Client: The target is a VgrG/Pvc8 family contractile injection system protein from Xenorhabdus, possibly a single domain: MFTLITENLPEQTFAVVDFSLNEPLSSPFRLEATLTCKTPEIDFADVLDKNVAFAVHRNGQVERQITGMVTHFSLQSTGRHRSHYHITIQPPLWRASPDSG

The starting nanobody is: EVQLVESGGGLVQAGGFLRLSCELRGSTFRFYYMAWFRQAPGKEREFVAGMLLLPDYAEFVKGRFTISRDNAKSTVYLQMSSLKPEDTAIYFCARIASGIFNPSASSVYYWGRGTQVTVSS

Structure prediction before any mutation:
């Protein structure tokens, strides 16, 4: 079970289809996800450069929780009932004060 | 400047309860993972509970503590019940670095000053 919430959209706007989390030893993390949404078109301004909260649940327990910002958001496909989007989430250096100063 | 202001600590008998509060000032709150850690004398700080979208608890909590948050008040709470003498510690509020939560003190960017909880037998 995966939950992804963005700052300016209702909490049930997106369902997570899959995700990939890259955690290099010496670099900021990168979270990539495929999202599905019943709304035919999402305004990129409501998503891009906004805060995101992401959680992974297993067996009724939280395994992982992640915060970050959207650095990329693109439409992958539009079907009759659902659209698919790609989203990239990374930590913002300037929002991670004091590490950003 | 960012500040974390804890309150609600004190002296309580075993089996008792306390409610800790922590207000985050000088920063946005909603999209940050907030946590409680504790430190007994001579020990390292240890994770107690944290919350972003869902609560997460250390194993020793065993349903005795409940974390919650009020985003409108920029405040996180720790409701402590069935307290034991071994819960005696300074309890610290923490704002976790943006990113992947890890129940480790090394993931904390801002610490509160702490509030003492003392549980007598």
């Amino acid at each position: 079970m995966f939950t992804l919430i963005t700052e300016n959209l209702p909490e049930q706007t997106f369902a997570v289809v899959d995700f990939s989390l890259n955690e290099p030893l010496s670099s900021p993390f990168r979270l990539e996800a495929t999202l599905t949404c019943k709304t035919p078109e999402i305004d990129f301004a409501d998503v891009l450069d906004k805060n995101v909260a992401f959680a992974v649940h297993r067996n009724g327990q939280v395994e992982r929780q992640i915060t970050g910002m959207v650095t990329h958001f693109s439409l992958q496909s539009t079907g009759r009932h659902r659209s698919h989007y790609h989203i990239t989430i990374q930590p913002p250096l300037w929002r991670a004060s004091p590490d950003s100063g | 400047e960012v500040q974390l202001v804890e309150s609600g600590g004190g002296l309580v008998q075993a089996g008792g309860f306390l409610r800790l509060s922590c207000e985050l000032r000088g920063s946005t709150f909603r999209f940050y993972y907030m946590a409680w850690f504790r430190q007994a004398p001579g020990k390292e700080r240890e994770f107690v509970a944290g919350m972003l979208l869902l609560p997460d608890y250390a194993e020793f909590v065993k349903g005795r503590f409940t974390i919650s948050r009020d985003n409108a008040k920029s405040t996180v709470y720790l409701q402590m019940s069935s307290l034991k003498p071994e819960d005696t510690a300074i309890y610290f509020c923490a704002r976790i670095a943006s990113g992947i939560f890890n129940p480790s003190a090394s993931s904390v960017y801002y610490w509160g000053r702490g509030t003492q909880v003392t549980v007598s037998s």

Where does it sit?

Consultant: Mostly against the target's strands. Binder F31 in CDR1 lies over target T6, E7 and N51 to A53, while CDR2 leucines 52 to 54 cover a neighbouring patch including target I5, A53 and V62. In CDR3, G99 and F101 pair backbone to backbone with target T67 and Q65. Numbering runs sequentially along each chain, without an antibody scheme. All structures and binding outcomes here are computed, not measured.

Client: What does S98->T do in the binder?

Consultant: Predicted affinity holds steady. Serine hydrogen-bonds to target T67, whereas threonine only grazes target T67 and R95, so that bond seems dispensable. The starting sequence remains the working design.

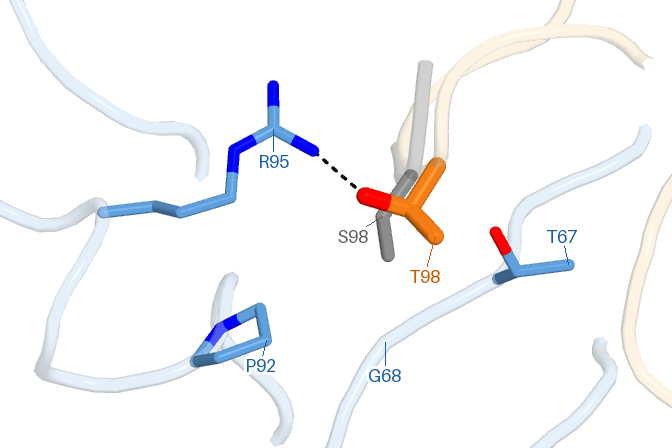
S98->T near target T67 and P92, with the old side chain gray, the new one orange and target residues blue. Throughout, dashed lines are the polar contacts of just the one model drawn; a bond that most other predictions lack is treated as absent in the text.

Client: And binder R95->S?

Consultant: It is expected neither to help nor to hurt, and is left out. Neither side chain at this CDR3 position makes lasting contact with the target.

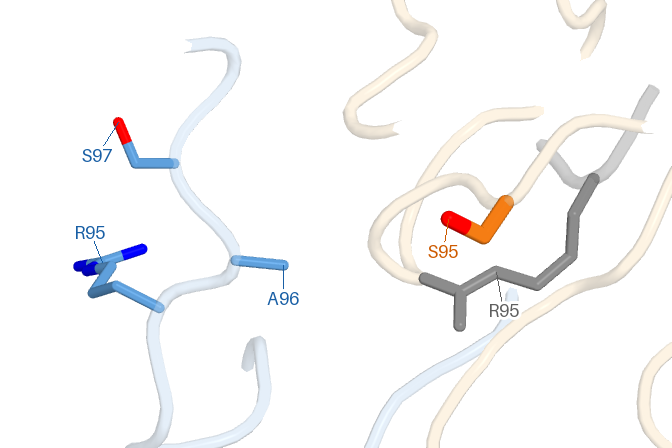
Binder R95->S with target R95, A96 and S97.

Client: What about F31->M + D56->N?

Consultant: Predicted affinity falls. The mutant cannot be placed reliably on the target. Methionine may cover the patch under F31 less well than a flat ring does. D56 in CDR2 has no stable contact to lose, but the two effects cannot be separated.

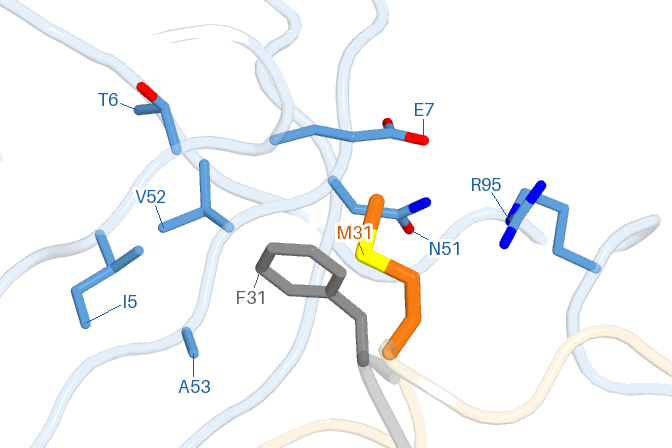
F31->M overlaid on the earlier pose, with target T6, E7 and N51 to A53.

Client: How does Y109->W fare?

Consultant: By the model, it is about as likely to bind. The CDR3 tyrosine skims target A96 and S97, and the larger tryptophan rests against target R95 and P98. That closer contact brings no evident gain, so Y109 stays.

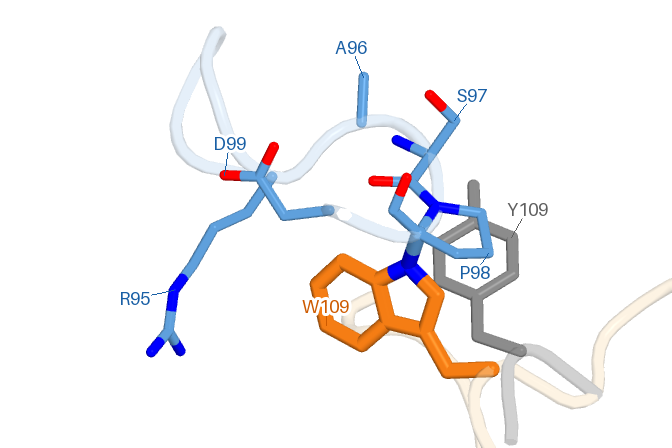
Y109->W beside target R95 to D99.

Client: And F101->Y?

Consultant: Predicted affinity is essentially unchanged. Tyrosine keeps the backbone hydrogen bond to target Q65 and adds packing against it. The main chain probably matters more here than the added hydroxyl, and F101 stays.

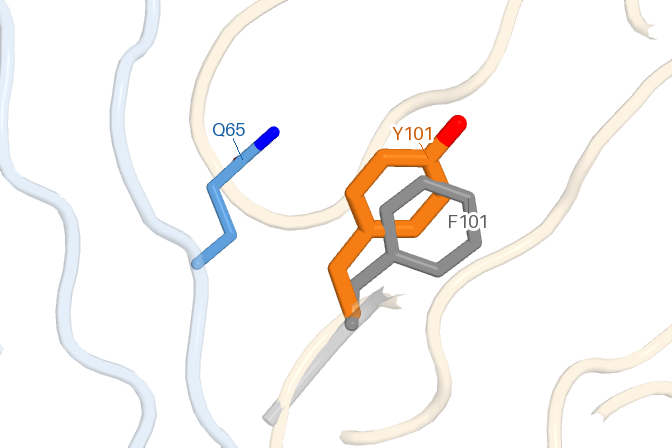
F101->Y beside target Q65.

Client: What happens with L53->A + G99->S?

Consultant: The pair is predicted to destabilize the complex greatly. Binder L53 nestles against target I5, A53 and F54, and G99 hydrogen-bonds to target T67. Alanine removes hydrophobic bulk, while serine adds a side chain where the backbones meet. Either could be costly, but the mutant's placement is too uncertain to show new contacts.

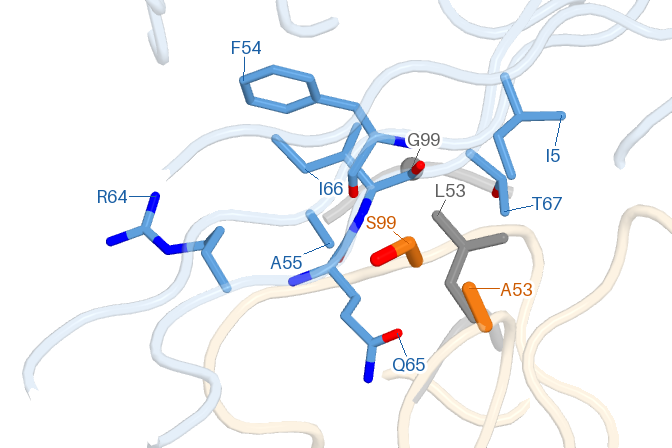
L53->A + G99->S overlaid on the earlier pose, with target I5, F54, Q65 and T67.

Client: And R30->E + L54->P?

Consultant: This mutant is far less likely to bind, by the model, and finds no convincing position. Binder L54 touches target H57 and V62, and its backbone bonds to target Q65. Proline lacks an amide hydrogen and restricts the loop, which may undo that bond. Reversing the charge of R30 in CDR1 could also repel nearby target E7 and E11.

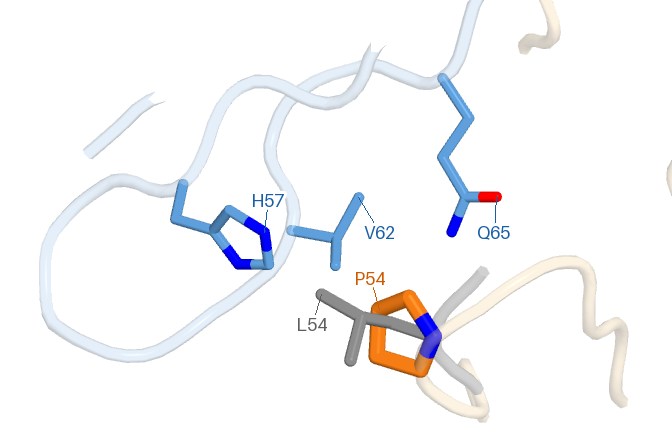
L54->P with target H57, V62 and Q65.

Client: What of L53->G + G99->S?

Consultant: Predicted affinity falls steeply, again without a dependable arrangement. Glycine removes the whole side chain that meets target I5 and F54, and may loosen CDR2, though the serine could share the blame. The working design is still the starting one.

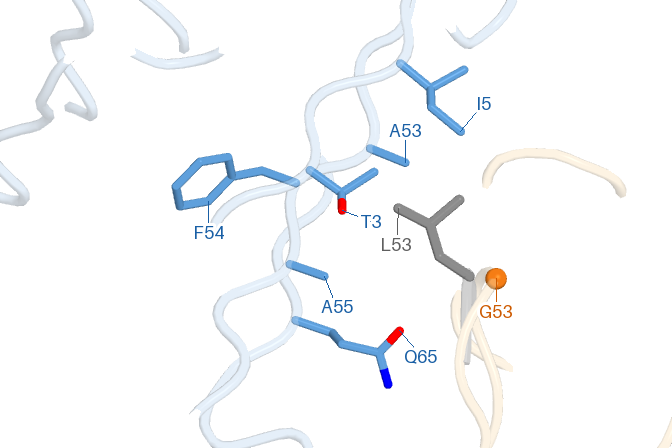
L53->G overlaid on the earlier pose, with target I5, A53, F54 and Q65.

Client: What does L54->Y do?

Consultant: Predicted affinity rises sharply. Tyrosine keeps leucine's contacts with target H57 and V62 and the backbone bond to Q65, while reaching target A55 and hydrogen-bonding to T3. Binder D56 also settles against target V62. The ring plausibly covers more of the strand surface and carries its hydroxyl to a polar partner. This becomes the working design.

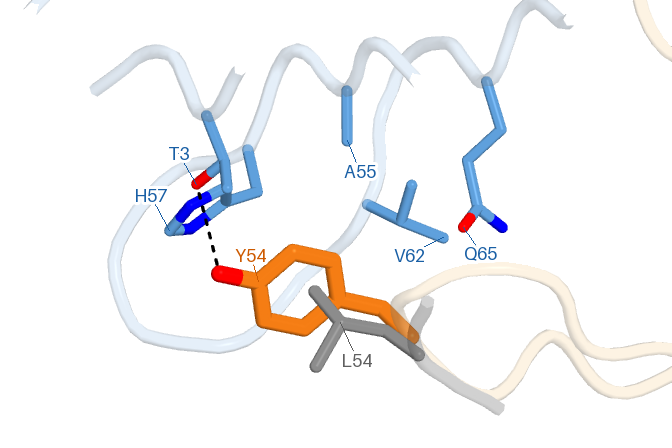
L54->Y among target T3, A55, H57, V62 and Q65.

Client: And S98->T on that background?

Consultant: The complex is predicted to be about as stable. Serine now lies against target P92, and threonine, with its extra methyl, also touches target T67. The edit is not kept.

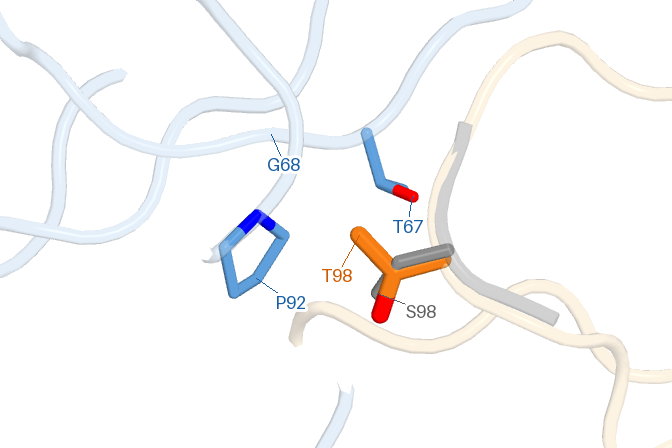
S98->T with target T67, G68 and P92.

Client: How about Y54->P + I100->L?

Consultant: That is expected to hurt badly, and no trustworthy complex emerges. Proline gives up the tyrosine's ring and hydroxyl. Leucine changes the branching where binder I100 fits against target L21, E23, F29 and I66. Both mutants with proline at 54 fare very poorly, but neither isolates it.

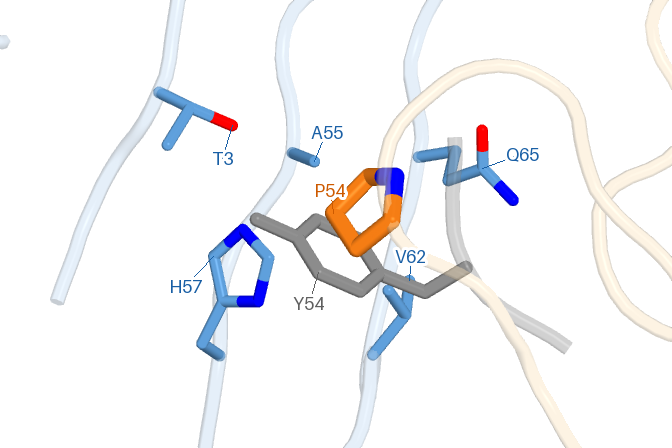
Y54->P with target T3, A55, H57, V62 and Q65.

Client: What about G99->S alone?

Consultant: It is predicted to destabilize the complex. Serine touches target F29, but the hydrogen bonds to target T67 disappear, and binder I100 loses target L21. Glycine probably permits a close approach or backbone shape that a side chain disturbs. The larger falls in the earlier pairs suggest that trimming L53 has its own cost, although the background differs.

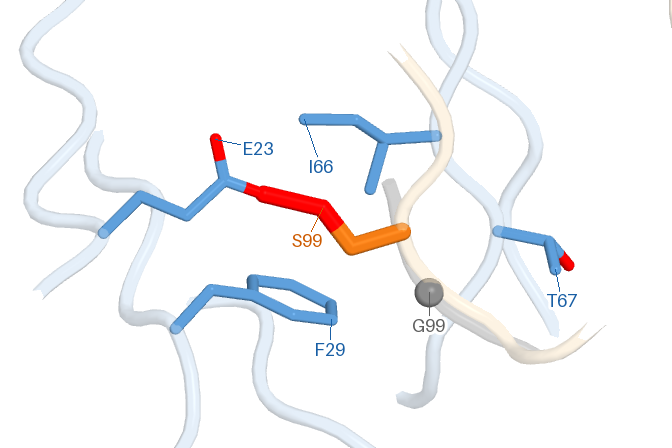
G99->S with target E23, F29, I66 and T67.

Client: And S27->T + G99->D?

Consultant: Binding is less likely, by the model. Aspartate merely brushes target F29, the bonds from position 99 to target T67 vanish, and binder F101 loses its pairing with target Q65. New contacts from binder F31 and S98 to target T67, and L52 to target I66, apparently fail to compensate. Position 27 in CDR1 loses only a glancing contact with target D99. This fits a preference for glycine without isolating it.

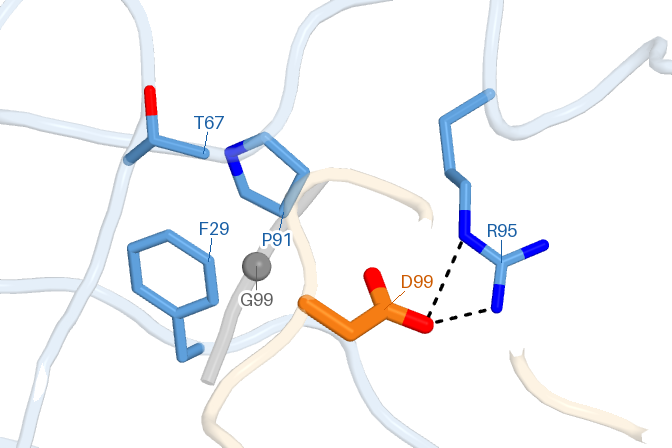
G99->D with target F29, T67, P91 and R95.

Client: What does Y54->N do?

Consultant: Predicted affinity falls a long way. Asparagine retains target V62 and the backbone bond to Q65, but loses target T3, A55 and H57. Binder D56 trades target V62 for a hydrogen bond to Q65, and I100 gains target R64. A short polar side chain seemingly cannot replace the ring's reach and surface, so Y54 stays.

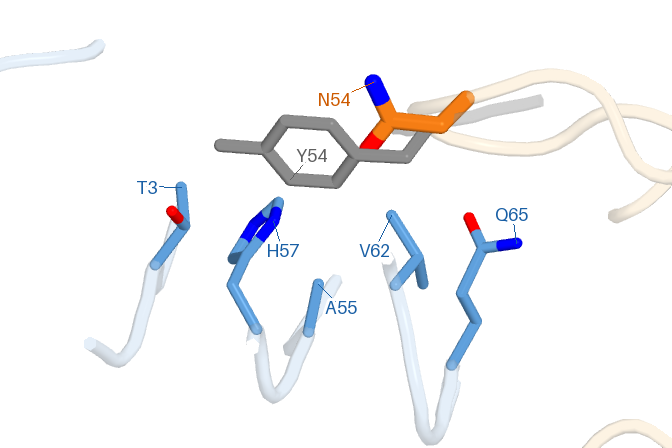
Y54->N with target T3, A55, H57, V62 and Q65.

Client: And Y33->L?

Consultant: It is expected to help, and joins the working design. Both side chains lie against target Q65 from CDR1, so the contacts do not explain the gain.

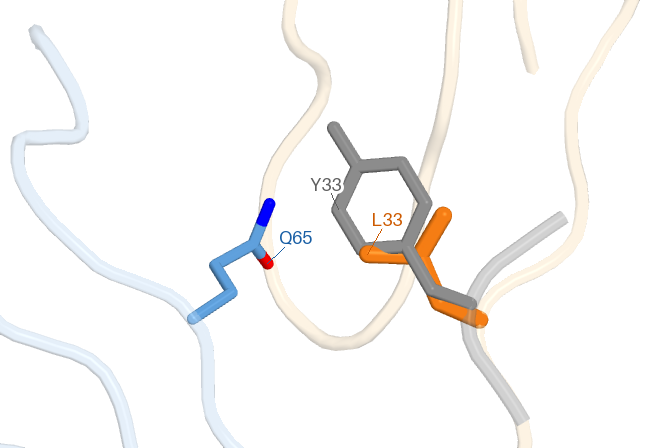
Y33->L beside target Q65.

Client: How does S98->T + Y109->N fare?

Consultant: Together they are predicted to stabilize the complex, and both are kept. Threonine adds target T67 to serine's contact with P92, while asparagine gives up tyrosine's contact with target S97. S98->T alone makes little difference on earlier backgrounds, and Y109->N never appears alone, so neither can take the credit.

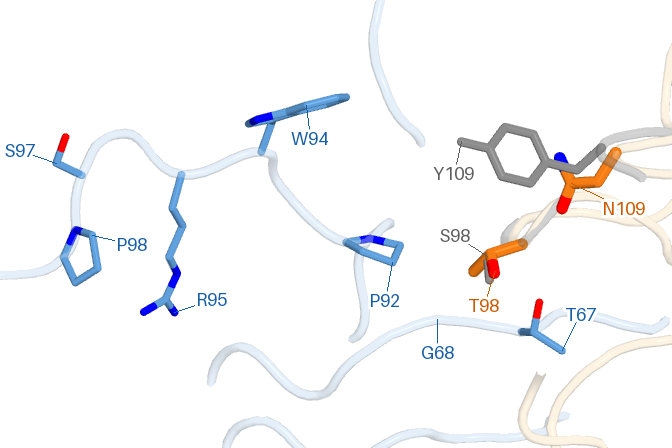
S98->T + Y109->N with target T67, P92, S97 and P98.

Client: Which design comes out best?

Consultant: The one carrying Y33->L + L54->Y + S98->T + Y109->N: EVQLVESGGGLVQAGGFLRLSCELRGSTFRFYLMAWFRQAPGKEREFVAGMLLYPDYAEFVKGRFTISRDNAKSTVYLQMSSLKPEDTAIYFCARIATGIFNPSASSVNYWGRGTQVTVSS

Its predicted affinity is far above the starting design's, and its interface is modelled with confidence.

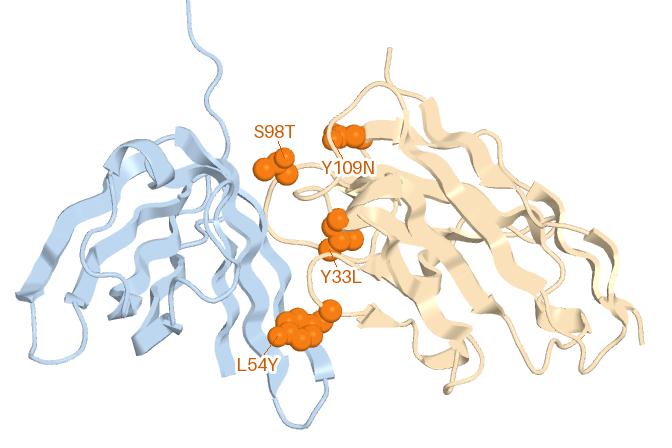
The final complex, with the target pale blue, the binder pale orange and side chains that differ from the start as orange spheres.

Client: So what does this target want from a binder?

Consultant: The predictions favor backbone hydrogen bonds to target Q65 and T67, supplied by binder positions 53, 54, 99 and 101, with hydrophobic packing around them. The clearest preferences are glycine at 99 and tyrosine at 54, which in the final model hydrogen-bonds to target T3 and H57. Binder F31, L52, L53 and I100 provide nonpolar cover, and R30 forms a salt bridge with target E11, though none is tested alone. Leucine is favored over tyrosine at 33, threonine at 98 is favored together with asparagine at 109, and 101 accepts phenylalanine or tyrosine. The predictions argue against a side chain at 99 or a short polar residue at 54 and, from paired edits only, against proline at 54 or shrinking L53.